The target was a bacterial antitoxin.

Target sequence: MMDIAEATISKPLHRILSELTGAERFDIALHLATKDLVRLRLKEAEENLKMFAGRYGMSFDQFQRAWESGQIANRHSYEVERDFWEWEAAHTDRVKLNEMLDRLP

Starting nanobody, numbered sequentially along the chain: EVQLVESGGGVVQPGGSLRLSCVASRIDLEDINIAWYRQTPGNQRDWLATIETSGKPYYADSVKGRFTVSRDNAKNTVYLQMNSLRPEDTALYYCRDVINDYWGQGTLVTVSS

Co-folded model of the target and the binder:
Amino acid sequence: MMDIAEATISKPLHRILSELTGAERFDIALHLATKDLVRLRLKEAEENLKMFAGRYGMSFDQFQRAWESGQIANRHSYEVERDFWEWEAAHTDRVKLNEMLDRLP
Amino acid sequence: EVQLVESGGGVVQPGGSLRLSCVASRIDLEDINIAWYRQTPGNQRDWLATIETSGKPYYADSVKGRFTVSRDNAKNTVYLQMNSLRPEDTALYYCRDVINDYWGQGTLVTVSS
């Protein structure tokens, strides 16, 4: 059975992917490009985790426990609540992106 | 005003150990949480470890198992014991009063042959 996705891929997209990845086959080029995108997103999540850990002097797990016990200064301010939400998102993203990398050998 | 002074930095070979000290003045160490950070040129300061007033330590994943933070309230000092050092641990090391946001001036650690 012919792969419909390959039959309909535009020539400009295929060329861009081939130039970016160094692979002529579309399926290999797409795999390599997807892996690089996941790595980029993972790097961004890890940078956010480092930034928040530096700001608060603790890991997210520690921050979450301190938050729940009322030990975070200015816990209800807009800035600290935003930090909690963004930190949690980065923590979740790191887990999900590592799982994606494991599926992309 | 709070003063923090790091010491104990130096040159050490890979696999070696080093103990850093952070001495606090004008504040009782038993009243503050002290954290250790490191910084390489052109990068943000990376959090490494924190020791709470209770003596409970916390570690970043990157150093857990190799670094140990402790405090000696009688000497108003916090220590960072660094074992199994790698060239990647080469950095300027700072201690910080996390709550009041006071920093020391740093002590240089170089890991090279």

All structures and outcomes described here were computed from models of the binding interface, and none was measured.

## Design 1

T50W+Y59K+R96P was predicted to weaken binding greatly relative to the starting nanobody, and the complex could not be modelled reliably. Originally, T50 in CDR2 hydrogen-bonded to the backbone of target G57, and R96 in CDR3 to that of target G54 and R55, while Y59 only grazed target Q62. Tryptophan may have been too large so near the target backbone, but the three effects could not be separated.

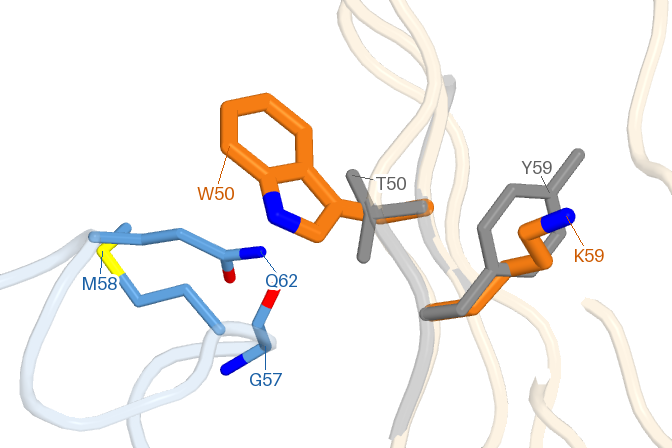
T50W and Y59K laid onto the earlier pose near target G57, M58 and Q62, with old side chains gray, new ones orange and target residues blue. These views use one predicted model apiece and draw its polar contacts as dashes; the text goes by what most predictions agree on, which may be fewer bonds.

## Design 2

For Y58F+R96Y, the predicted effect was strongly negative, again without a dependable binding geometry. Y58 in CDR2 had rested against target Q62, and phenylalanine kept its ring but lacked the hydroxyl. Tyrosine at 96 replaced a flexible hydrogen-bond donor with a rigid aromatic group. Either could have been responsible.

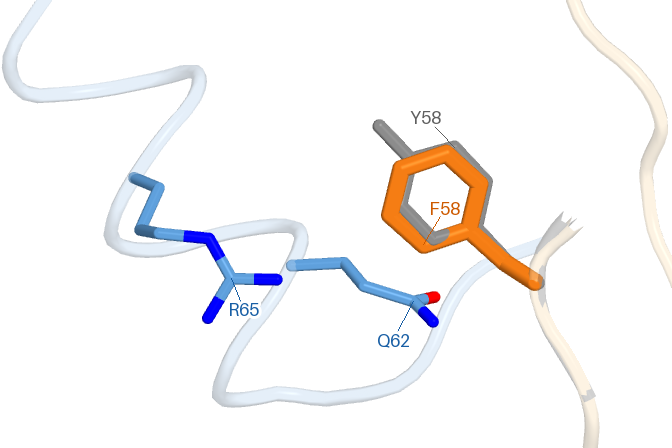
Y58F laid onto the earlier pose near target Q62 and R65.

## Design 3

K56L+Y58A, both in CDR2, was favored by the calculation and became the incumbent. K56 had made no consistent contact, whereas leucine lightly touched target Q62 and R65. Alanine at 58 still met target Q62. Binder E52 gained a hydrogen bond to target Q62 and a salt bridge to target R65, and binder D61 paired with target R94, although framework W47 lost its hydrogen bond to target G57. Removing a positive charge near the arginine and trimming a bulky ring may together have let CDR2 settle closer.

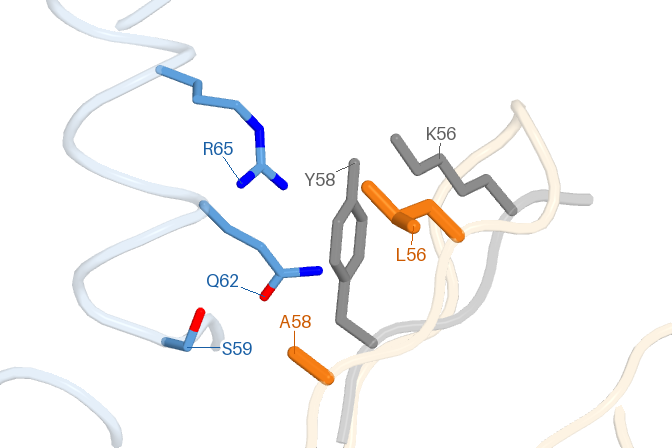
Y58A and K56L with target S59, Q62 and R65.

## Design 4

P57L in CDR2 was predicted to weaken binding. Proline had brushed target Q62, and leucine made no lasting contact. So small a loss hardly explained the result, although proline's backbone rigidity may have helped in this version of the loop.

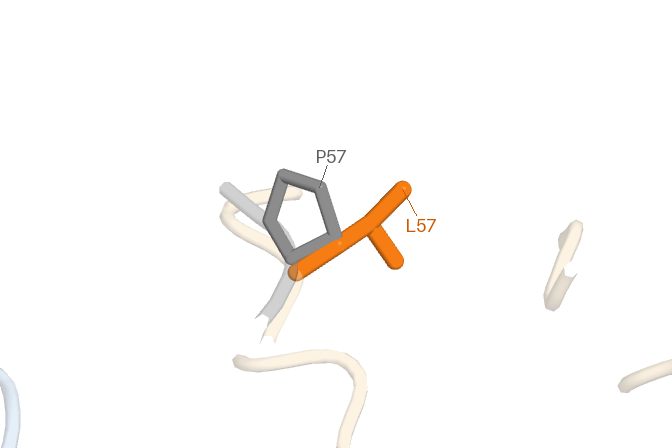
P57L, with no target residue close enough to be drawn.

## Design 5

R96S was predicted to strengthen binding and was carried forward. Arginine had hydrogen-bonded to the backbone of target G54, while serine had no regular partner. Elsewhere, binder A35 and Y37 came to lie against target G57, and the T50 backbone gained a hydrogen bond to target Q62, though binder D46 lost contact with target K50. The long arginine had probably kept the surfaces apart, costing more than its hydrogen bond supplied.

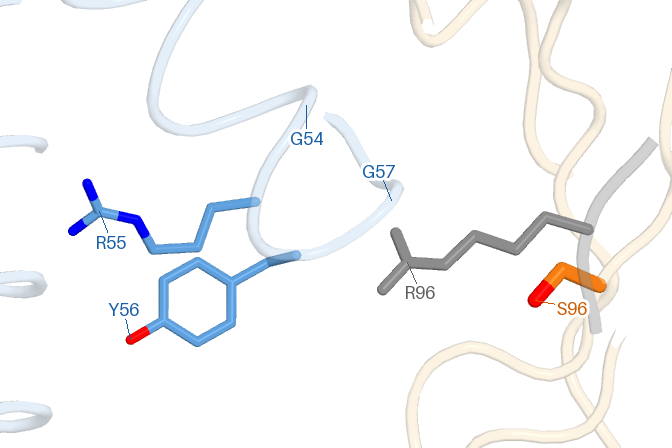
R96S with target G54, R55, Y56 and G57.

## Design 6

The calculation strongly disfavored T50S+L56V+V98I. In the incumbent, T50 hydrogen-bonded to the target G57 backbone and to target Q62, and fitted against target M58 and Q62. Serine retained only a hydrogen bond to Q62. Valine at 56 kept leucine's light contacts, and isoleucine at 98 in CDR3 touched target G57 as well as Y56. The contacts pointed to the loss of threonine's methyl group, though that change was not tested alone.

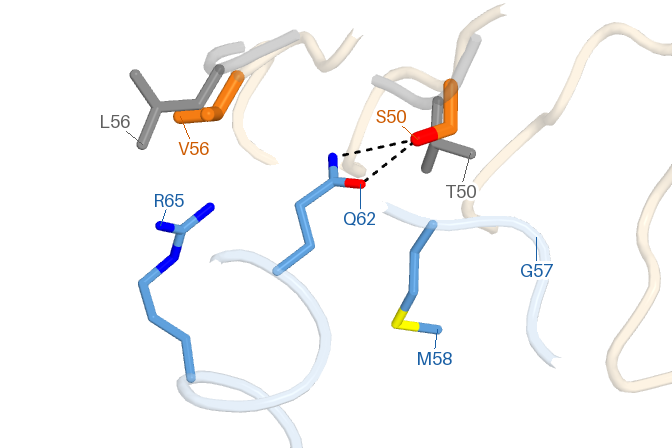
T50S and L56V with target G57, M58, Q62 and R65.

## Design 7

With E52D+T53P in CDR2, predicted binding was essentially unchanged, and the incumbent stayed. The shorter aspartate preserved the salt bridge to target R65 and contact with target Q62, but not the hydrogen bond to Q62. Proline skimmed target Q71, where threonine had made no stable contact. Binder N33 reached target M58, I99 reached target I72, and the L56 backbone bonded to target Q62, while W47 left target S59. Gains and losses apparently balanced.

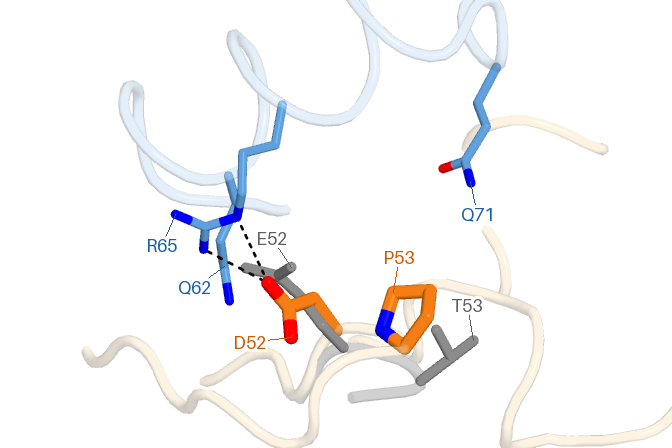
E52D and T53P with target Q62, R65 and Q71.

## Design 8

A35Q+T50N had a large negative predicted effect. Glutamine at 35 in CDR1 touched target G57, as alanine had. Asparagine at 50 contacted target G57 and M58 and hydrogen-bonded to target Q62, but lost the bond to the G57 backbone. Binder Y37 also lost its close fit with target G57, and W47 with target S59. Two larger side chains may have crowded the glycine, which has no side chain and so allows a very close approach.

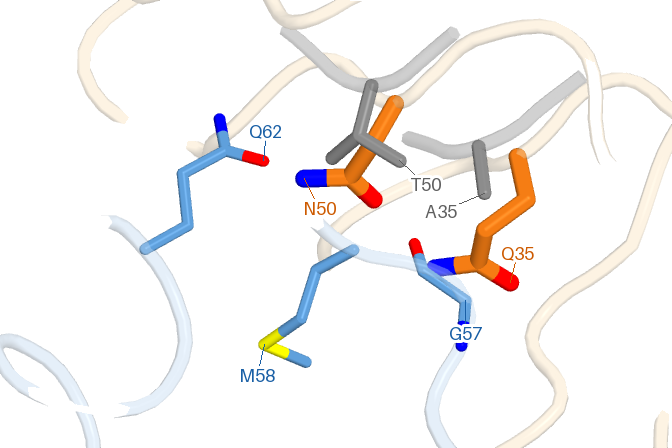
T50N and A35Q with target G57, M58 and Q62.

## Design 9

A35V+I99V was predicted to weaken binding substantially. Valine at 35 still met target G57, but shortening I99 in CDR3 removed its contact with target M58. Also lost were the contacts of binder Y37 with target G57 and V98 with target Y56, and the hydrogen bond from the T50 backbone to target Q62. Excess bulk at 35, insufficient reach at 99, or both could have loosened the interface.

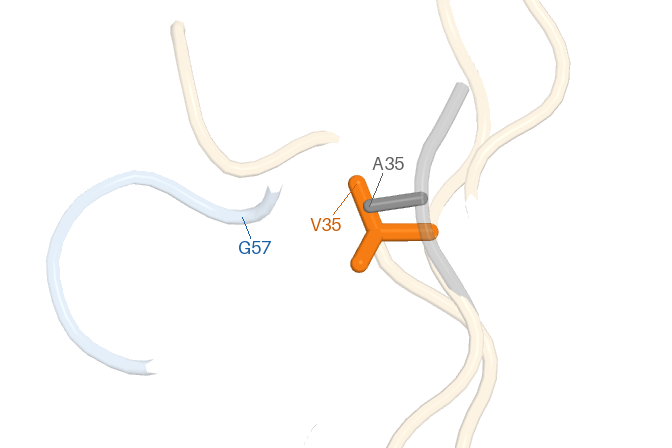
A35V with target G57.

## Design 10

E52D+P57L+I99L had a positive predicted effect and replaced the incumbent. Isoleucine at 99 had contacted only target M58, whereas leucine also reached target Q71 and I72. D52 kept the salt bridge to target R65 but gave up the hydrogen bond to target Q62, and L57 grazed Q62 as proline had. Binder N33 and T53 gained hydrogen bonds to target Q71, and N33 met target M58, while W47 lost target S59 and A58 eased away from target Q62.

Leucine's different branching plausibly suited the nonpolar methionine and isoleucine. P57L alone had been disfavored and E52D had appeared in a neutral pair, making I99L the likeliest contributor, though it was never isolated.

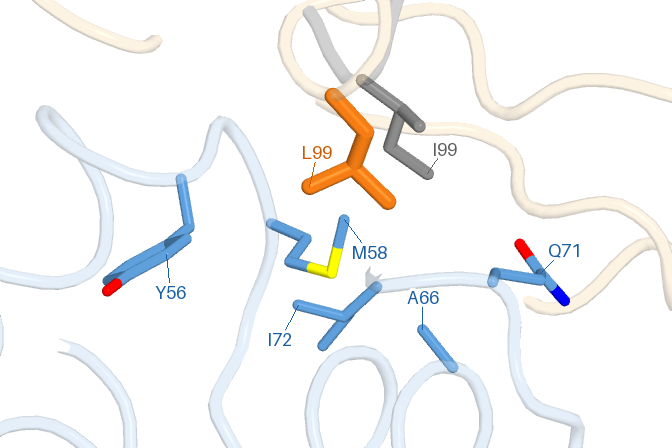
I99L with target Y56, M58, A66, Q71 and I72.

## Design 11

T50I was strongly disfavored by the calculation, which found no trustworthy arrangement of the complex. Threonine had nestled against target G57, M58 and Q62 while hydrogen-bonding to G57 and Q62. Isoleucine shares its branching but has an ethyl group in place of the hydroxyl. This single change suggested that the site needed the hydroxyl, the compact size, or both.

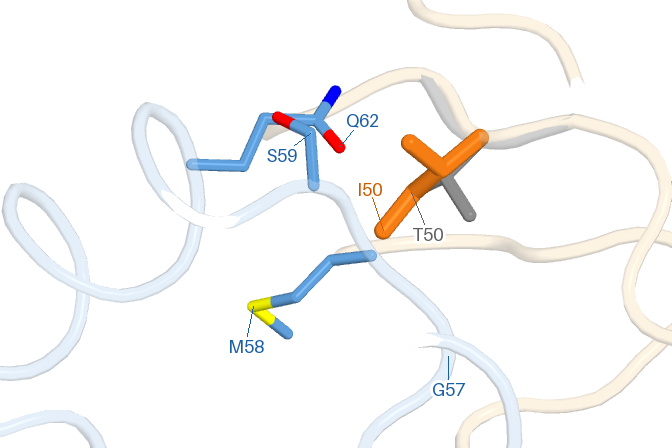
T50I laid onto the earlier pose near target G57, M58, S59 and Q62.

## Design 12

S54Y in CDR2 made no appreciable difference to predicted binding and was not retained. Serine had only skirted target R65, and tyrosine lay against it, as aromatic rings often do with arginine. However, binder L56 lost its close contact with target Q62, so one contact seemed to have been traded for another.

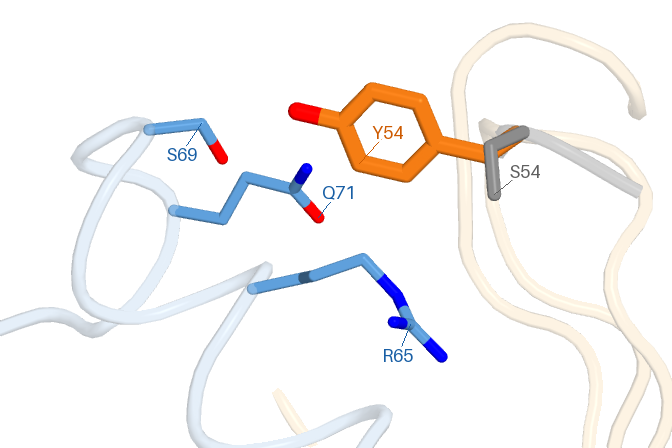
S54Y with target R65, S69 and Q71.

## Design 13

T50S+D52N+L99T was predicted to weaken binding sharply, and the nanobody could not be placed with confidence. The changes removed the methyl group of T50, neutralized the charge that paired with target R65, and put a small polar residue where leucine had spanned target M58, Q71 and I72. Each could have contributed.

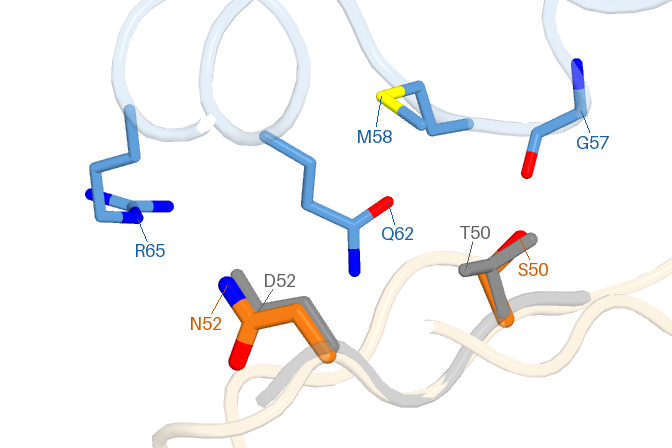
T50S and D52N laid onto the earlier pose near target G57, M58, Q62 and R65.

## Design 14

The predicted effect of D52N+L56K+A58Y was markedly negative, and the nanobody adopted a different pose. N52 left target Q62 and R65 to hydrogen-bond with the target G57 backbone. Lysine at 56 lost leucine's contacts with target Q62 and R65, including a backbone hydrogen bond to Q62. Tyrosine at 58 lay against target A53, G54 and G57, whereas alanine had been near target S59 and Q62. Removing a negative charge and adding a positive one beside the arginine probably destabilized the previous arrangement, and the restored ring may have added to this.

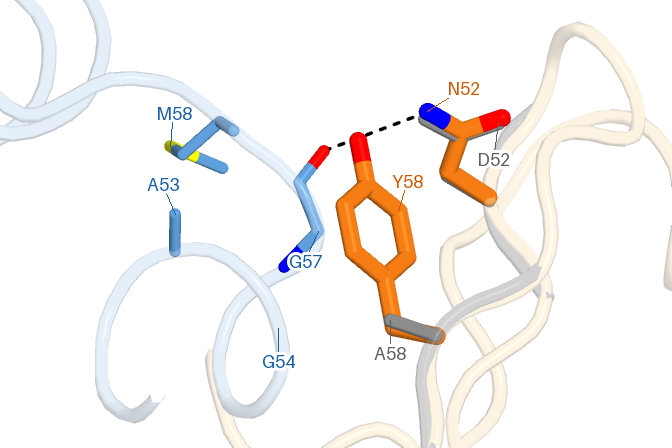
A58Y and D52N with target A53, G54, G57 and M58, the old binder laid onto the new pose.

## Design 15

T50G+L57I+A58F was heavily disfavored by the calculation and gave no credible model of the complex. Glycine removed the whole threonine side chain from beside target G57 and M58. L57 had only brushed target Q62, and A58 target S59 and Q62. A cavity at 50 or crowding at 58 could have accounted for the result.

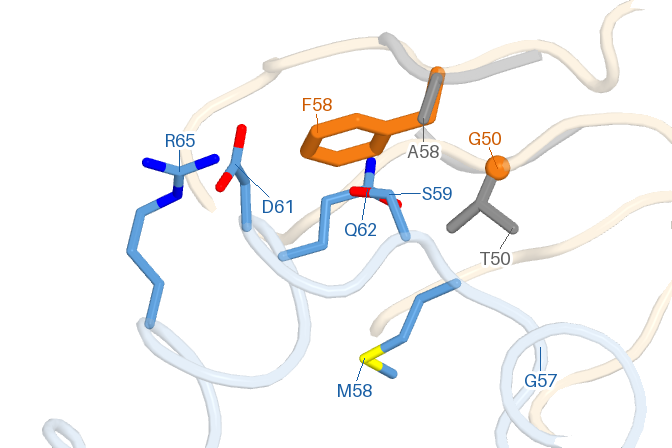
T50G and A58F laid onto the earlier pose near target G57, M58, S59, Q62 and R65.

## Design 16

For N33F+T50Q, the calculation predicted much weaker binding and left the pose uncertain. N33 in CDR1 had touched target M58 and hydrogen-bonded to target Q71, a bond that phenylalanine could not make. Glutamine at 50 remained polar but was probably too long for the space threonine had filled. Neither effect was isolated.

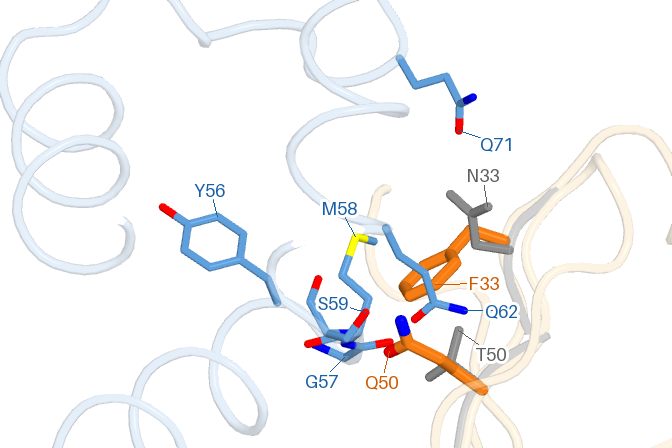
T50Q and N33F laid onto the earlier pose near target G57, M58, Q62 and Q71.

## The preferred design and interface

Design 10 was the best overall, carrying E52D+K56L+P57L+Y58A+R96S+I99L. Its interface was modelled with confidence, and it was predicted to bind far more strongly than the starting nanobody.

Final sequence: EVQLVESGGGVVQPGGSLRLSCVASRIDLEDINIAWYRQTPGNQRDWLATIDTSGLLAYADSVKGRFTVSRDNAKNTVYLQMNSLRPEDTALYYCSDVLNDYWGQGTLVTVSS

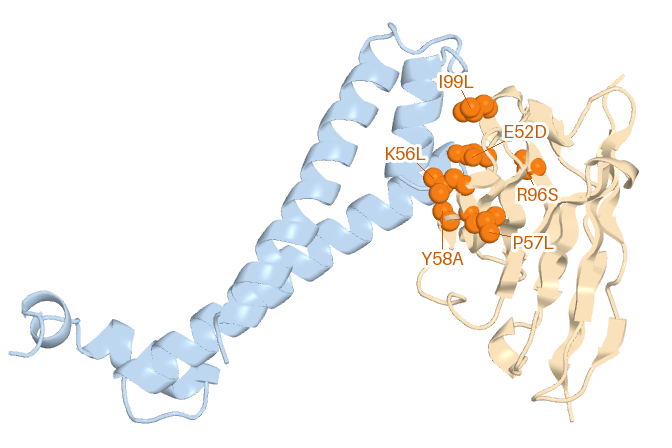
The final complex, with the target pale blue, the binder pale orange and side chains that differ from the start as orange spheres.

The predictions favored a close fit around the target's G57–M58 loop and the helix end before it. Binder T50 was central, offering a compact, branched side chain with a hydroxyl, and every design that replaced it was strongly disfavored. The framework aromatics Y37 and W47, which were never varied, covered target A53, G54, G57 and M58, with Y37 hydrogen-bonding to both glycine backbones. Small side chains at binder 35 and 96 appeared to permit this approach.

On the following target helix, the preferred design placed an acidic residue at binder 52 against R65, leucine at 56 against Q62 and R65, and alanine at 58. Nonpolar V98 met target Y56 and G57, and L99 spanned target M58, Q71 and I72, while polar N33 and T53 hydrogen-bonded to target Q71.

The calculations argued against replacing T50 or keeping arginine at 96. With less certainty, because the changes came in groups, they also argued against bulk at binder 35 or 58, a neutral residue at 52, lysine at 56, and a shorter side chain at 99.